# Antibody Fv replacements against ribosomal protein bS16

The target was the bacterial small ribosomal subunit protein bS16.

Target sequence: MAVKIRLQRYGSKKRPFYRLVAADSRNKRDGRYLEIIGTYNPLTEPATVKIDEDKAQRWLAEGAQVTDTVKNLFKNAGITKKVN

Starting Fv, numbered sequentially along each chain: VH: QVQLVQSGAEVKKPGSSVKVSCKASGGTSNFHATSWVRQAPGQGLEWMGWIIIALGHTNYAQKFQGRVIITADESSNTAYMELNSLKSEDTAVYYCAKEIRYRGYRGVLEYSYVLEIWGQGTMVTVSS VL: DIVLTQTPLSLPVSLGDQASISCRSSQSLVGSDGQNVLHWYLQKPGQSPKLLIYKASNRASGVPDRFSGSGSGTDFTLKISRVEAEDLGVYFCSQSKNVGNKTFGAGTKLELK

Predicted structure:
Amino acid sequence: MAVKIRLQRYGSKKRPFYRLVAADSRNKRDGRYLEIIGTYNPLTEPATVKIDEDKAQRWLAEGAQVTDTVKNLFKNAGITKKVN
Amino acid sequence: QVQLVQSGAEVKKPGSSVKVSCKASGGTSNFHATSWVRQAPGQGLEWMGWIIIALGHTNYAQKFQGRVIITADESSNTAYMELNSLKSEDTAVYYCAKEIRYRGYRGVLEYSYVLEIWGQGTMVTVSS
Amino acid sequence: DIVLTQTPLSLPVSLGDQASISCRSSQSLVGSDGQNVLHWYLQKPGQSPKLLIYKASNRASGVPDRFSGSGSGTDFTLKISRVEAEDLGVYFCSQSKNVGNKTFGAGTKLELK
């Protein structure tokens, strides 16, 4: 199973709210996901990202791929794939 | 160091459009908003809108709604501002500006909307 | 819209003077994290604006400690303890509380007497 970690828009056009999700890479972008890993609210000052580190690390350890967009987000949160 | 480099000065006729580019270098986050701010000669600063490149999400100041289009090319880390239906009143220096500050703790990131890094400005002159 | 009113609009000084610039907001500038999201910029002639103070009282990188910011809620002040020639120019306050409609004050021109 190929898993991708991506941002998914949630909420309305005028009040966007985003979820960080693990999803099967074959699924359409519009809805289906395996697990919610975090949230992102761009409409507050400061804009706030909340990531469940344990969930993120588990999916990364299982070989989940991340977009360049999510990779930068994980880097800034201190979430990298652990190496032996 | 983070730098924003804008495209060169332009002279335009009324009724035409202008598209100004702003390329970021030096390791900026695409989750930090990129804003456009203009300044007419001898006048103050006027915020036009922003884009979060990672999301393609834009916000426009009400004054410019319907005339401004802010876009980006994520692969080149470049934002664009297009202003349509130009008038002589649109003669100004156009700046891009970008925040770079964030604060992370215990799985939480906070991105500040402070305009810390500014481009050199692009003079757009609208005259017949 | 959040209106920022700067006073004075022009501030003539001699080098070495203390200078004080006020910015009053039509609404509280306390952000969602409890911080005052009011920022100060200096624009020297022919240059882009430069960030001096962010979130009311924090000096940006490379800003000398003769610059200080204070205030909360709706009333904010920028002070320069000893004006130098390089400090001349136009000072703007700005708010980022309304992320969909950021605004600037009209500016305060710091100039020699």

All structures here were computed, and every statement about binding rests on a predicted assessment of the interface rather than a measurement.

## VH F31Y

The first candidate added a hydroxyl to VH F31, a CDR-H1 residue that packed against target L7, Y40, T69 and L73. The replacement was predicted to destabilize the complex severely, and the starting design remained the current lead. No reliable binding pose emerged. This largely hydrophobic patch may have offered neither room nor a partner for the hydroxyl.

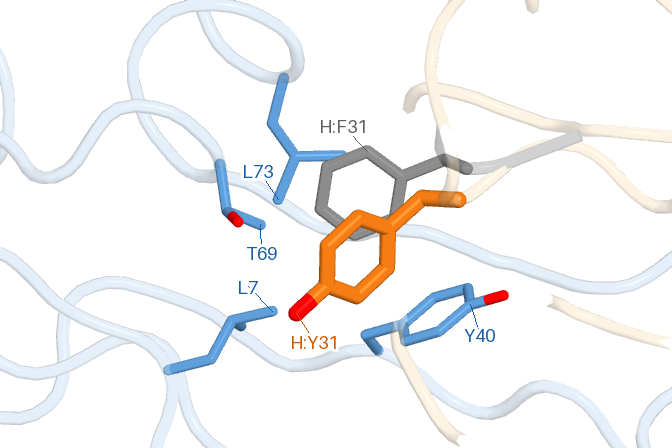
VH F31Y beside target L7, Y40, T69 and L73, with the old side chain gray, the new one orange and target residues blue. Dashes in these pictures mark polar contacts in a single prediction; the description keeps to bonds found in a majority of the models.

## VL S32G

In CDR-L1, VL S32 made two hydrogen bonds to the backbone of target E45, one from its own backbone. With glycine there, the candidate ranked about level with the current lead and was not kept. The backbone-to-backbone bond survived, while the other disappeared, as did contacts of VH Y111 with target V49 and N76. The serine side chain appeared dispensable.

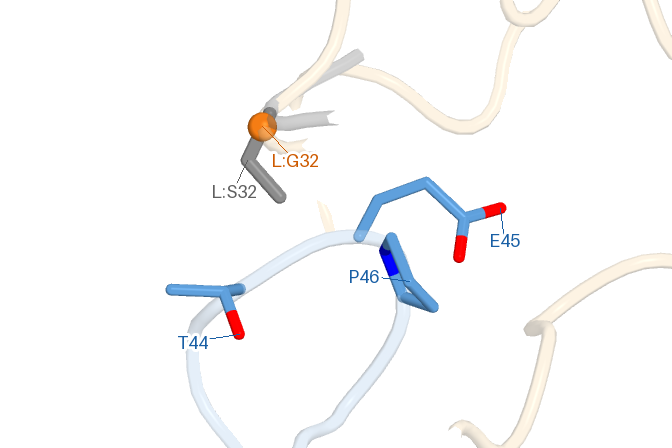
VL S32G near target T44, E45 and P46.

## VH Y102E

Glutamate replaced VH Y102 in CDR-H3, which had packed against target N76 and hydrogen-bonded to it. The modelled interaction was essentially unchanged, so tyrosine stayed. Glutamate reproduced both contacts, although VH Y111 lost its own bond to N76. An aromatic ring did not seem necessary here.

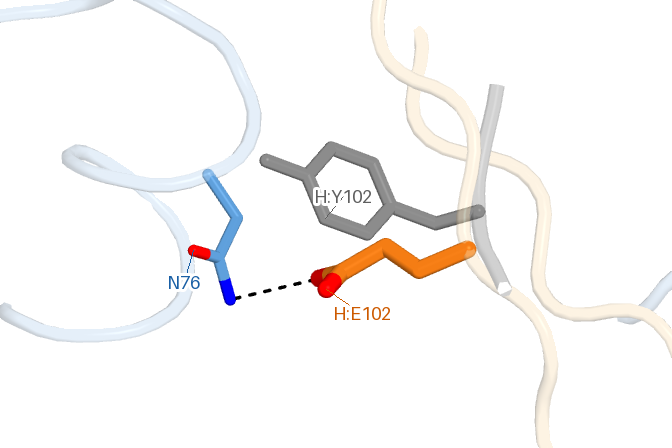
VH Y102E beside target N76.

## VH H57L

VH H57, in CDR-H2, rested against target P16 and was changed to leucine. The modelled interface improved, and this candidate became the current lead. Leucine touched both P16 and P42, and VH W50 gained packing against target L43. A nonpolar side chain probably suited the two proline rings better than a polar imidazole.

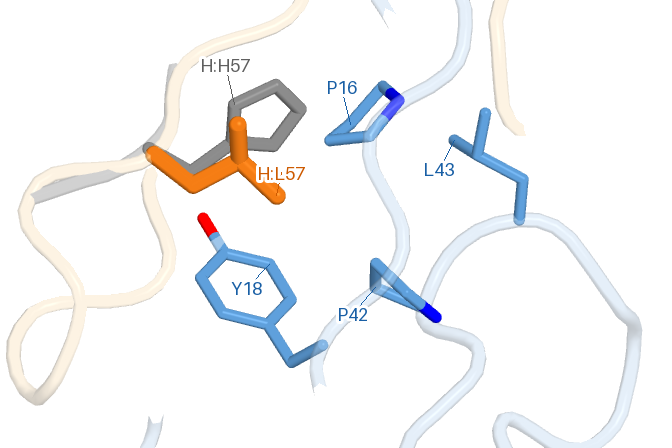
VH H57L with target P16, Y18, P42 and L43.

## VH Y113F

This replacement removed the hydroxyl of VH Y113 in CDR-H3. The tyrosine had hydrogen-bonded to the backbone of target P42, bonded to E45 through its own backbone, and packed on E45 and A47. The candidate ranked far lower and was dropped. Its pose was too uncertain to assign contacts, but phenylalanine could not have supplied the side-chain bond to P42, a plausible anchor on this target loop.

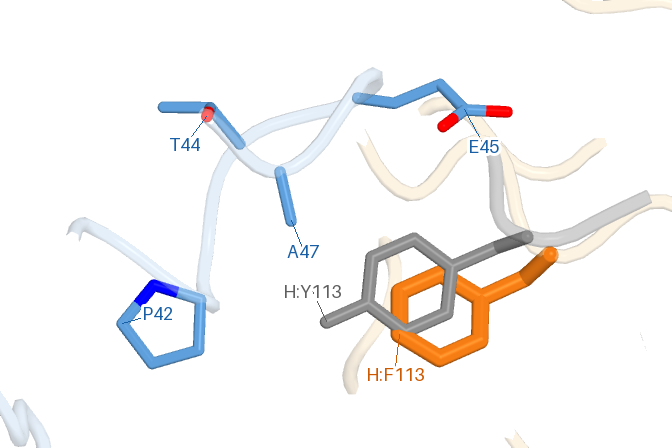
VH Y113F, superimposed on the earlier design's pose, with target P42, T44, E45 and A47.

## VH Y111F

VH Y111, also in CDR-H3, paired its backbone with target A47 and hydrogen-bonded to N76. Changing it to phenylalanine left the modelled interaction about as strong, and the current lead stood. The ring packed on V49 and L73 and the backbone pairing held, but both this position and VH Y102 lost their bonds to N76. The added packing may have offset those losses.

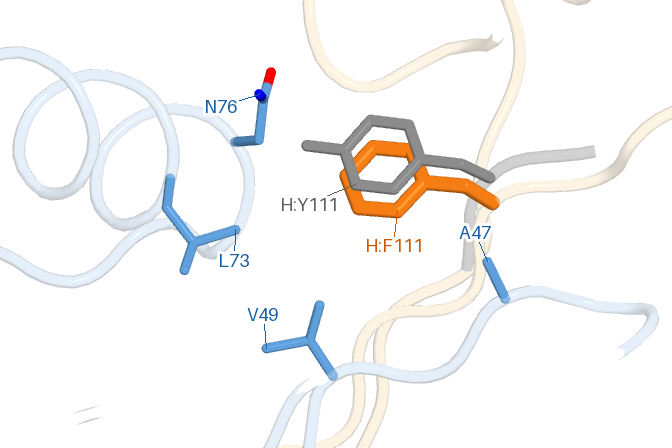
VH Y111F among target A47, V49, L73 and N76.

## VH L109G

Glycine was substituted for VH L109, a CDR-H3 residue that paired its backbone with target V49 and packed against V49, L73, N76 and A77. The modelled interface deteriorated sharply, and leucine was retained. The candidate had no dependable pose. Removing the side chain probably emptied the space between the target's strand and helix, and may also have loosened CDR-H3.

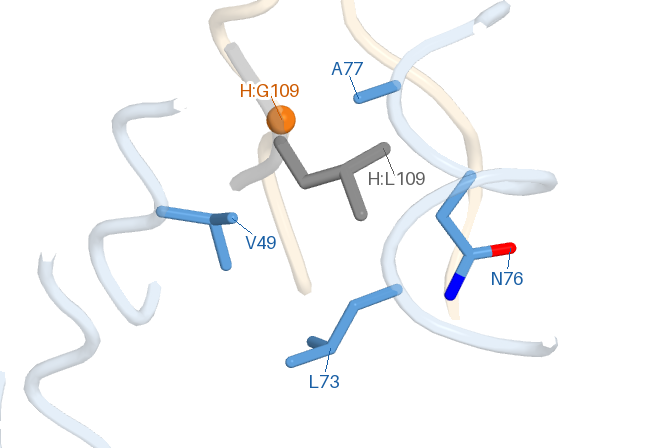
VH L109G with target V49, L73, N76 and A77.

## VH S112P

VH S112 in CDR-H3, which hydrogen-bonded to target E45, became proline. A large destabilization of the complex was predicted, so the replacement was discarded. No credible pose was found. Proline lacks both a hydroxyl and a backbone NH, and it restricts the backbone, which could have displaced the contacting tyrosines on either side.

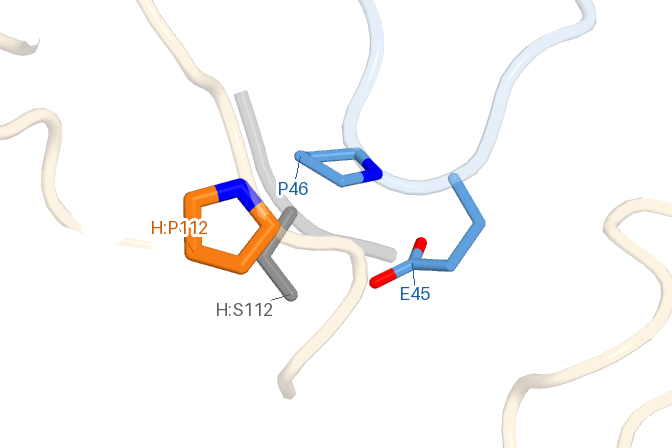
VH S112P near target E45 and P46.

## VH L109R

Arginine was next placed at VH 109, where leucine lay against target V49, L73, N76 and A77. The modelled interaction got weaker, and the current lead was unchanged. Arginine kept the backbone pairing with V49, packed on N76 and bonded to that residue's backbone, but lost the packing on V49, L73 and A77. The new polar contact apparently did not repay the lost hydrophobic ones.

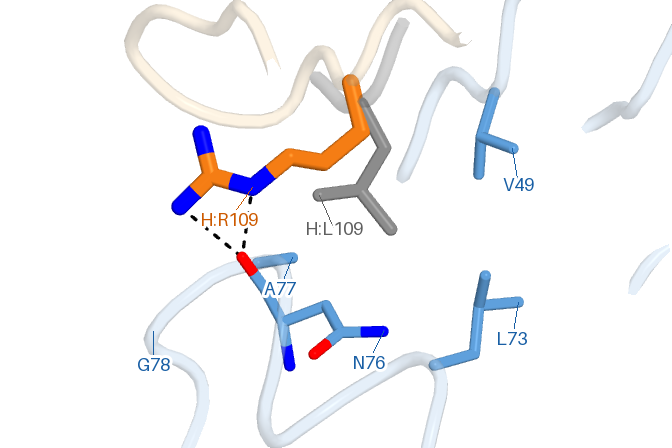
VH L109R with target V49, L73, N76, A77 and G78.

## VL G31N

VL G31 in CDR-L1 only grazed target E45. Replacing it with asparagine was predicted to stabilize the complex, and the candidate took over as the current lead, carrying VH H57L with it. Asparagine hydrogen-bonded to the E45 backbone, while VL S32 lost both its bonds there and VL D33 left target P46. The loop may have found a better fit, though the contacts alone did not explain the gain.

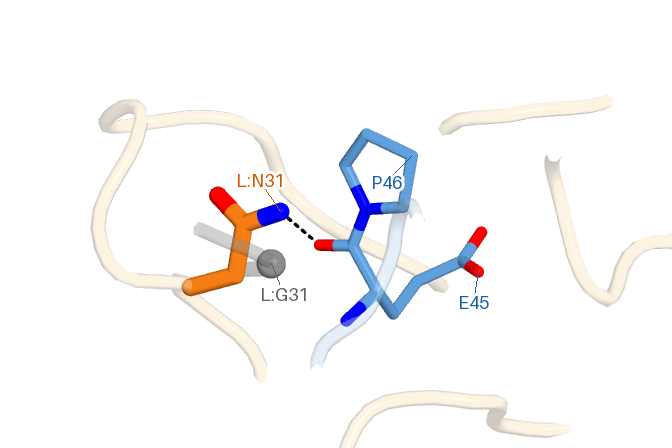
VL G31N beside target E45 and P46.

## VH Y111F with VL N31 present

In the current lead, VH Y111 paired with the backbone of target A47, packed on V49 and L73, and hydrogen-bonded to N76. Phenylalanine at this position ranked lower and was not adopted. It retained the A47 pairing and V49 packing but lost L73 and N76. Unlike in the earlier test, tyrosine already made the hydrophobic contacts, so there was probably nothing to gain in exchange for the hydroxyl.

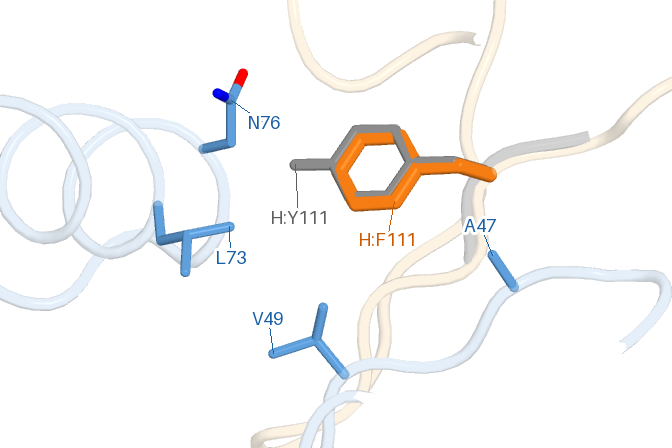
VH Y111F with target A47, V49, L73 and N76.

## VH Y113F with VL N31 present

Phenylalanine was also retried at VH Y113, which still bonded to the target P42 backbone and to E45, and packed on E45 and A47. The modelled interface deteriorated, though less than before, and tyrosine stayed. This time a pose was obtained: the E45 contacts persisted, but the P42 bond and A47 packing were gone. Both tests pointed to a role for the hydroxyl.

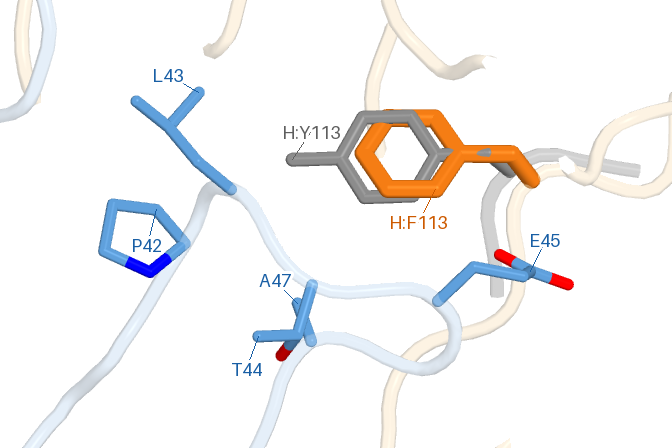
VH Y113F along target P42, L43, T44, E45 and A47.

## VL V99P

VL V99 in CDR-L3 packed against target L43 and E45 before its change to proline. The modelled interaction became much weaker, and the candidate was set aside. Proline touched L43 and T44 instead, VH S112 lost its bond to E45, and VH Y111 lost its bond to N76. The rigid residue may have shifted how the target loop sat between the two chains.

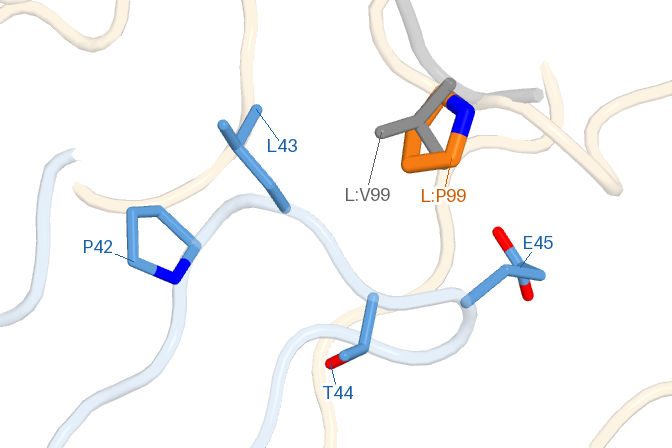
VL V99P against target P42, L43, T44 and E45.

## VH N30S

Serine replaced VH N30, a CDR-H1 residue with no persistent target contact. The candidate ranked below the current lead and was not carried forward. Serine only brushed target N72, so the contacts gave no clear explanation. An effect on the loop holding neighbouring VH F31 was one possibility.

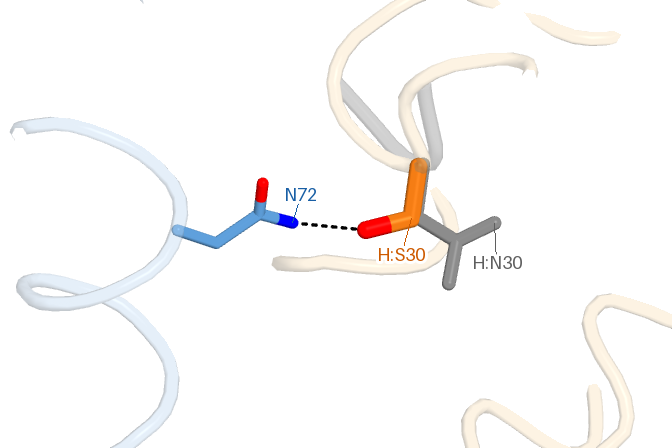
VH N30S near target N72.

## VH L109Y

This candidate put tyrosine in place of VH L109, whose contacts were with target V49, L73, N76 and A77. The modelled interaction got stronger, making this the current lead. Tyrosine preserved the V49 backbone pairing and all the packing, and added a hydrogen bond to N76.

Elsewhere, VH G107 gained a backbone bond with target A77, VH E110 reached T48, and VH L55 reached P42. VH Y102 and Y111 lost their bonds to N76, and Y111 left V49. Tyrosine probably succeeded by filling the hydrophobic site, as glycine could not and arginine did not, while also engaging its polar rim.

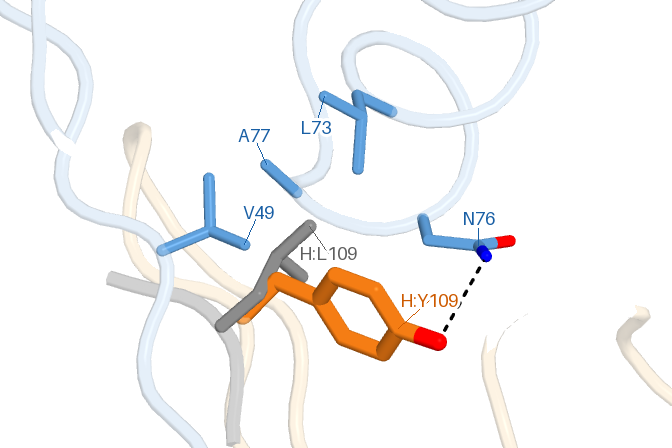
VH L109Y among target V49, L73, N76 and A77.

## VH Y113N

VH Y113, now hydrogen-bonded to the target P42 backbone and through its own backbone to E45, was changed to asparagine. The replacement was predicted to destabilize the complex greatly and was rejected. Asparagine bonded to and packed on E45 but no longer reached P42. VH G107 lost its A77 bond, and VH Y109 lost its L73 packing and N76 bond. Taken with the phenylalanine results, this suggested that the position needed both tyrosine's reach and its hydroxyl.

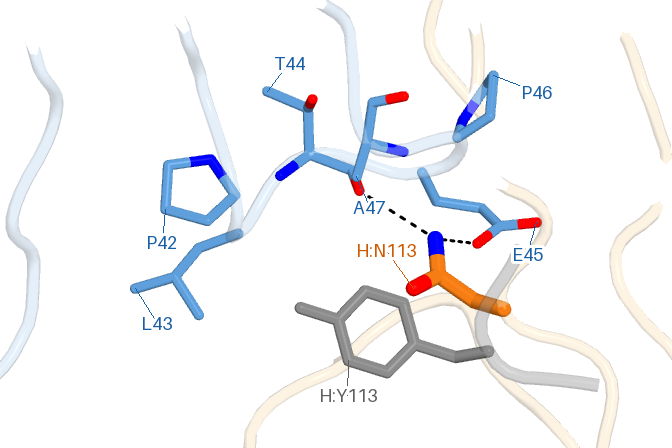
VH Y113N along target residues P42 through A47.

## The final design

The best design combined VH H57L, VL G31N and VH L109Y. It ranked far higher than the starting Fv, with a confidently predicted interface.

Final sequence: VH: QVQLVQSGAEVKKPGSSVKVSCKASGGTSNFHATSWVRQAPGQGLEWMGWIIIALGLTNYAQKFQGRVIITADESSNTAYMELNSLKSEDTAVYYCAKEIRYRGYRGVYEYSYVLEIWGQGTMVTVSS VL: DIVLTQTPLSLPVSLGDQASISCRSSQSLVNSDGQNVLHWYLQKPGQSPKLLIYKASNRASGVPDRFSGSGSGTDFTLKISRVEAEDLGVYFCSQSKNVGNKTFGAGTKLELK

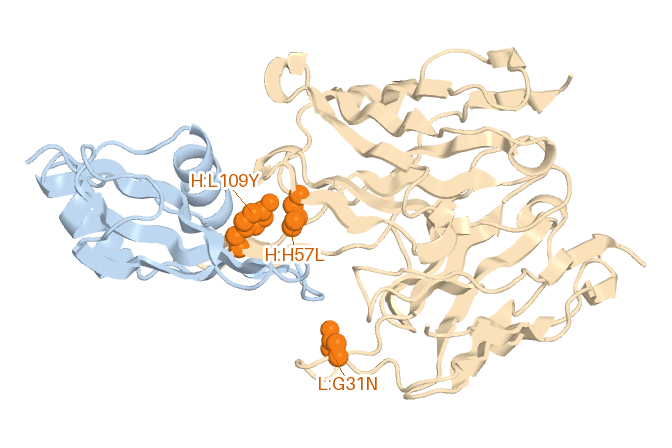
The whole final complex, with the target pale blue, the Fv pale orange and side chains that differ from the start as orange spheres.

## What the predictions favored

CDR-H3 carried the core of the modelled interface, with the backbones of VH 107, 109 and 111 pairing with target I51, V49 and A47. The predictions favored a bulky, uncharged side chain at VH 109 to cover target V49, L73 and A77, with tyrosine also bonding to N76. Nonpolar residues were preferred on two other patches: phenylalanine at VH 31 against target Y40, T69 and L73, and leucine at VH 57 against P16 and P42.

The target loop from P42 to P46 called for well-placed hydrogen bonds, from tyrosine at VH 113 to the P42 backbone and from asparagine at VL 31 to the E45 backbone. Serines at VH 112 and VL 96 also bonded to E45, while VL V99 covered L43. Tyrosine was the safer choice at VH 111, whereas VH 102 tolerated glutamate and VL 32 tolerated glycine when tested.

The predictions argued against proline at VH 112 or VL 99, glycine or arginine at VH 109, tyrosine at VH 31, serine at VH 30, and phenylalanine or asparagine at VH 113.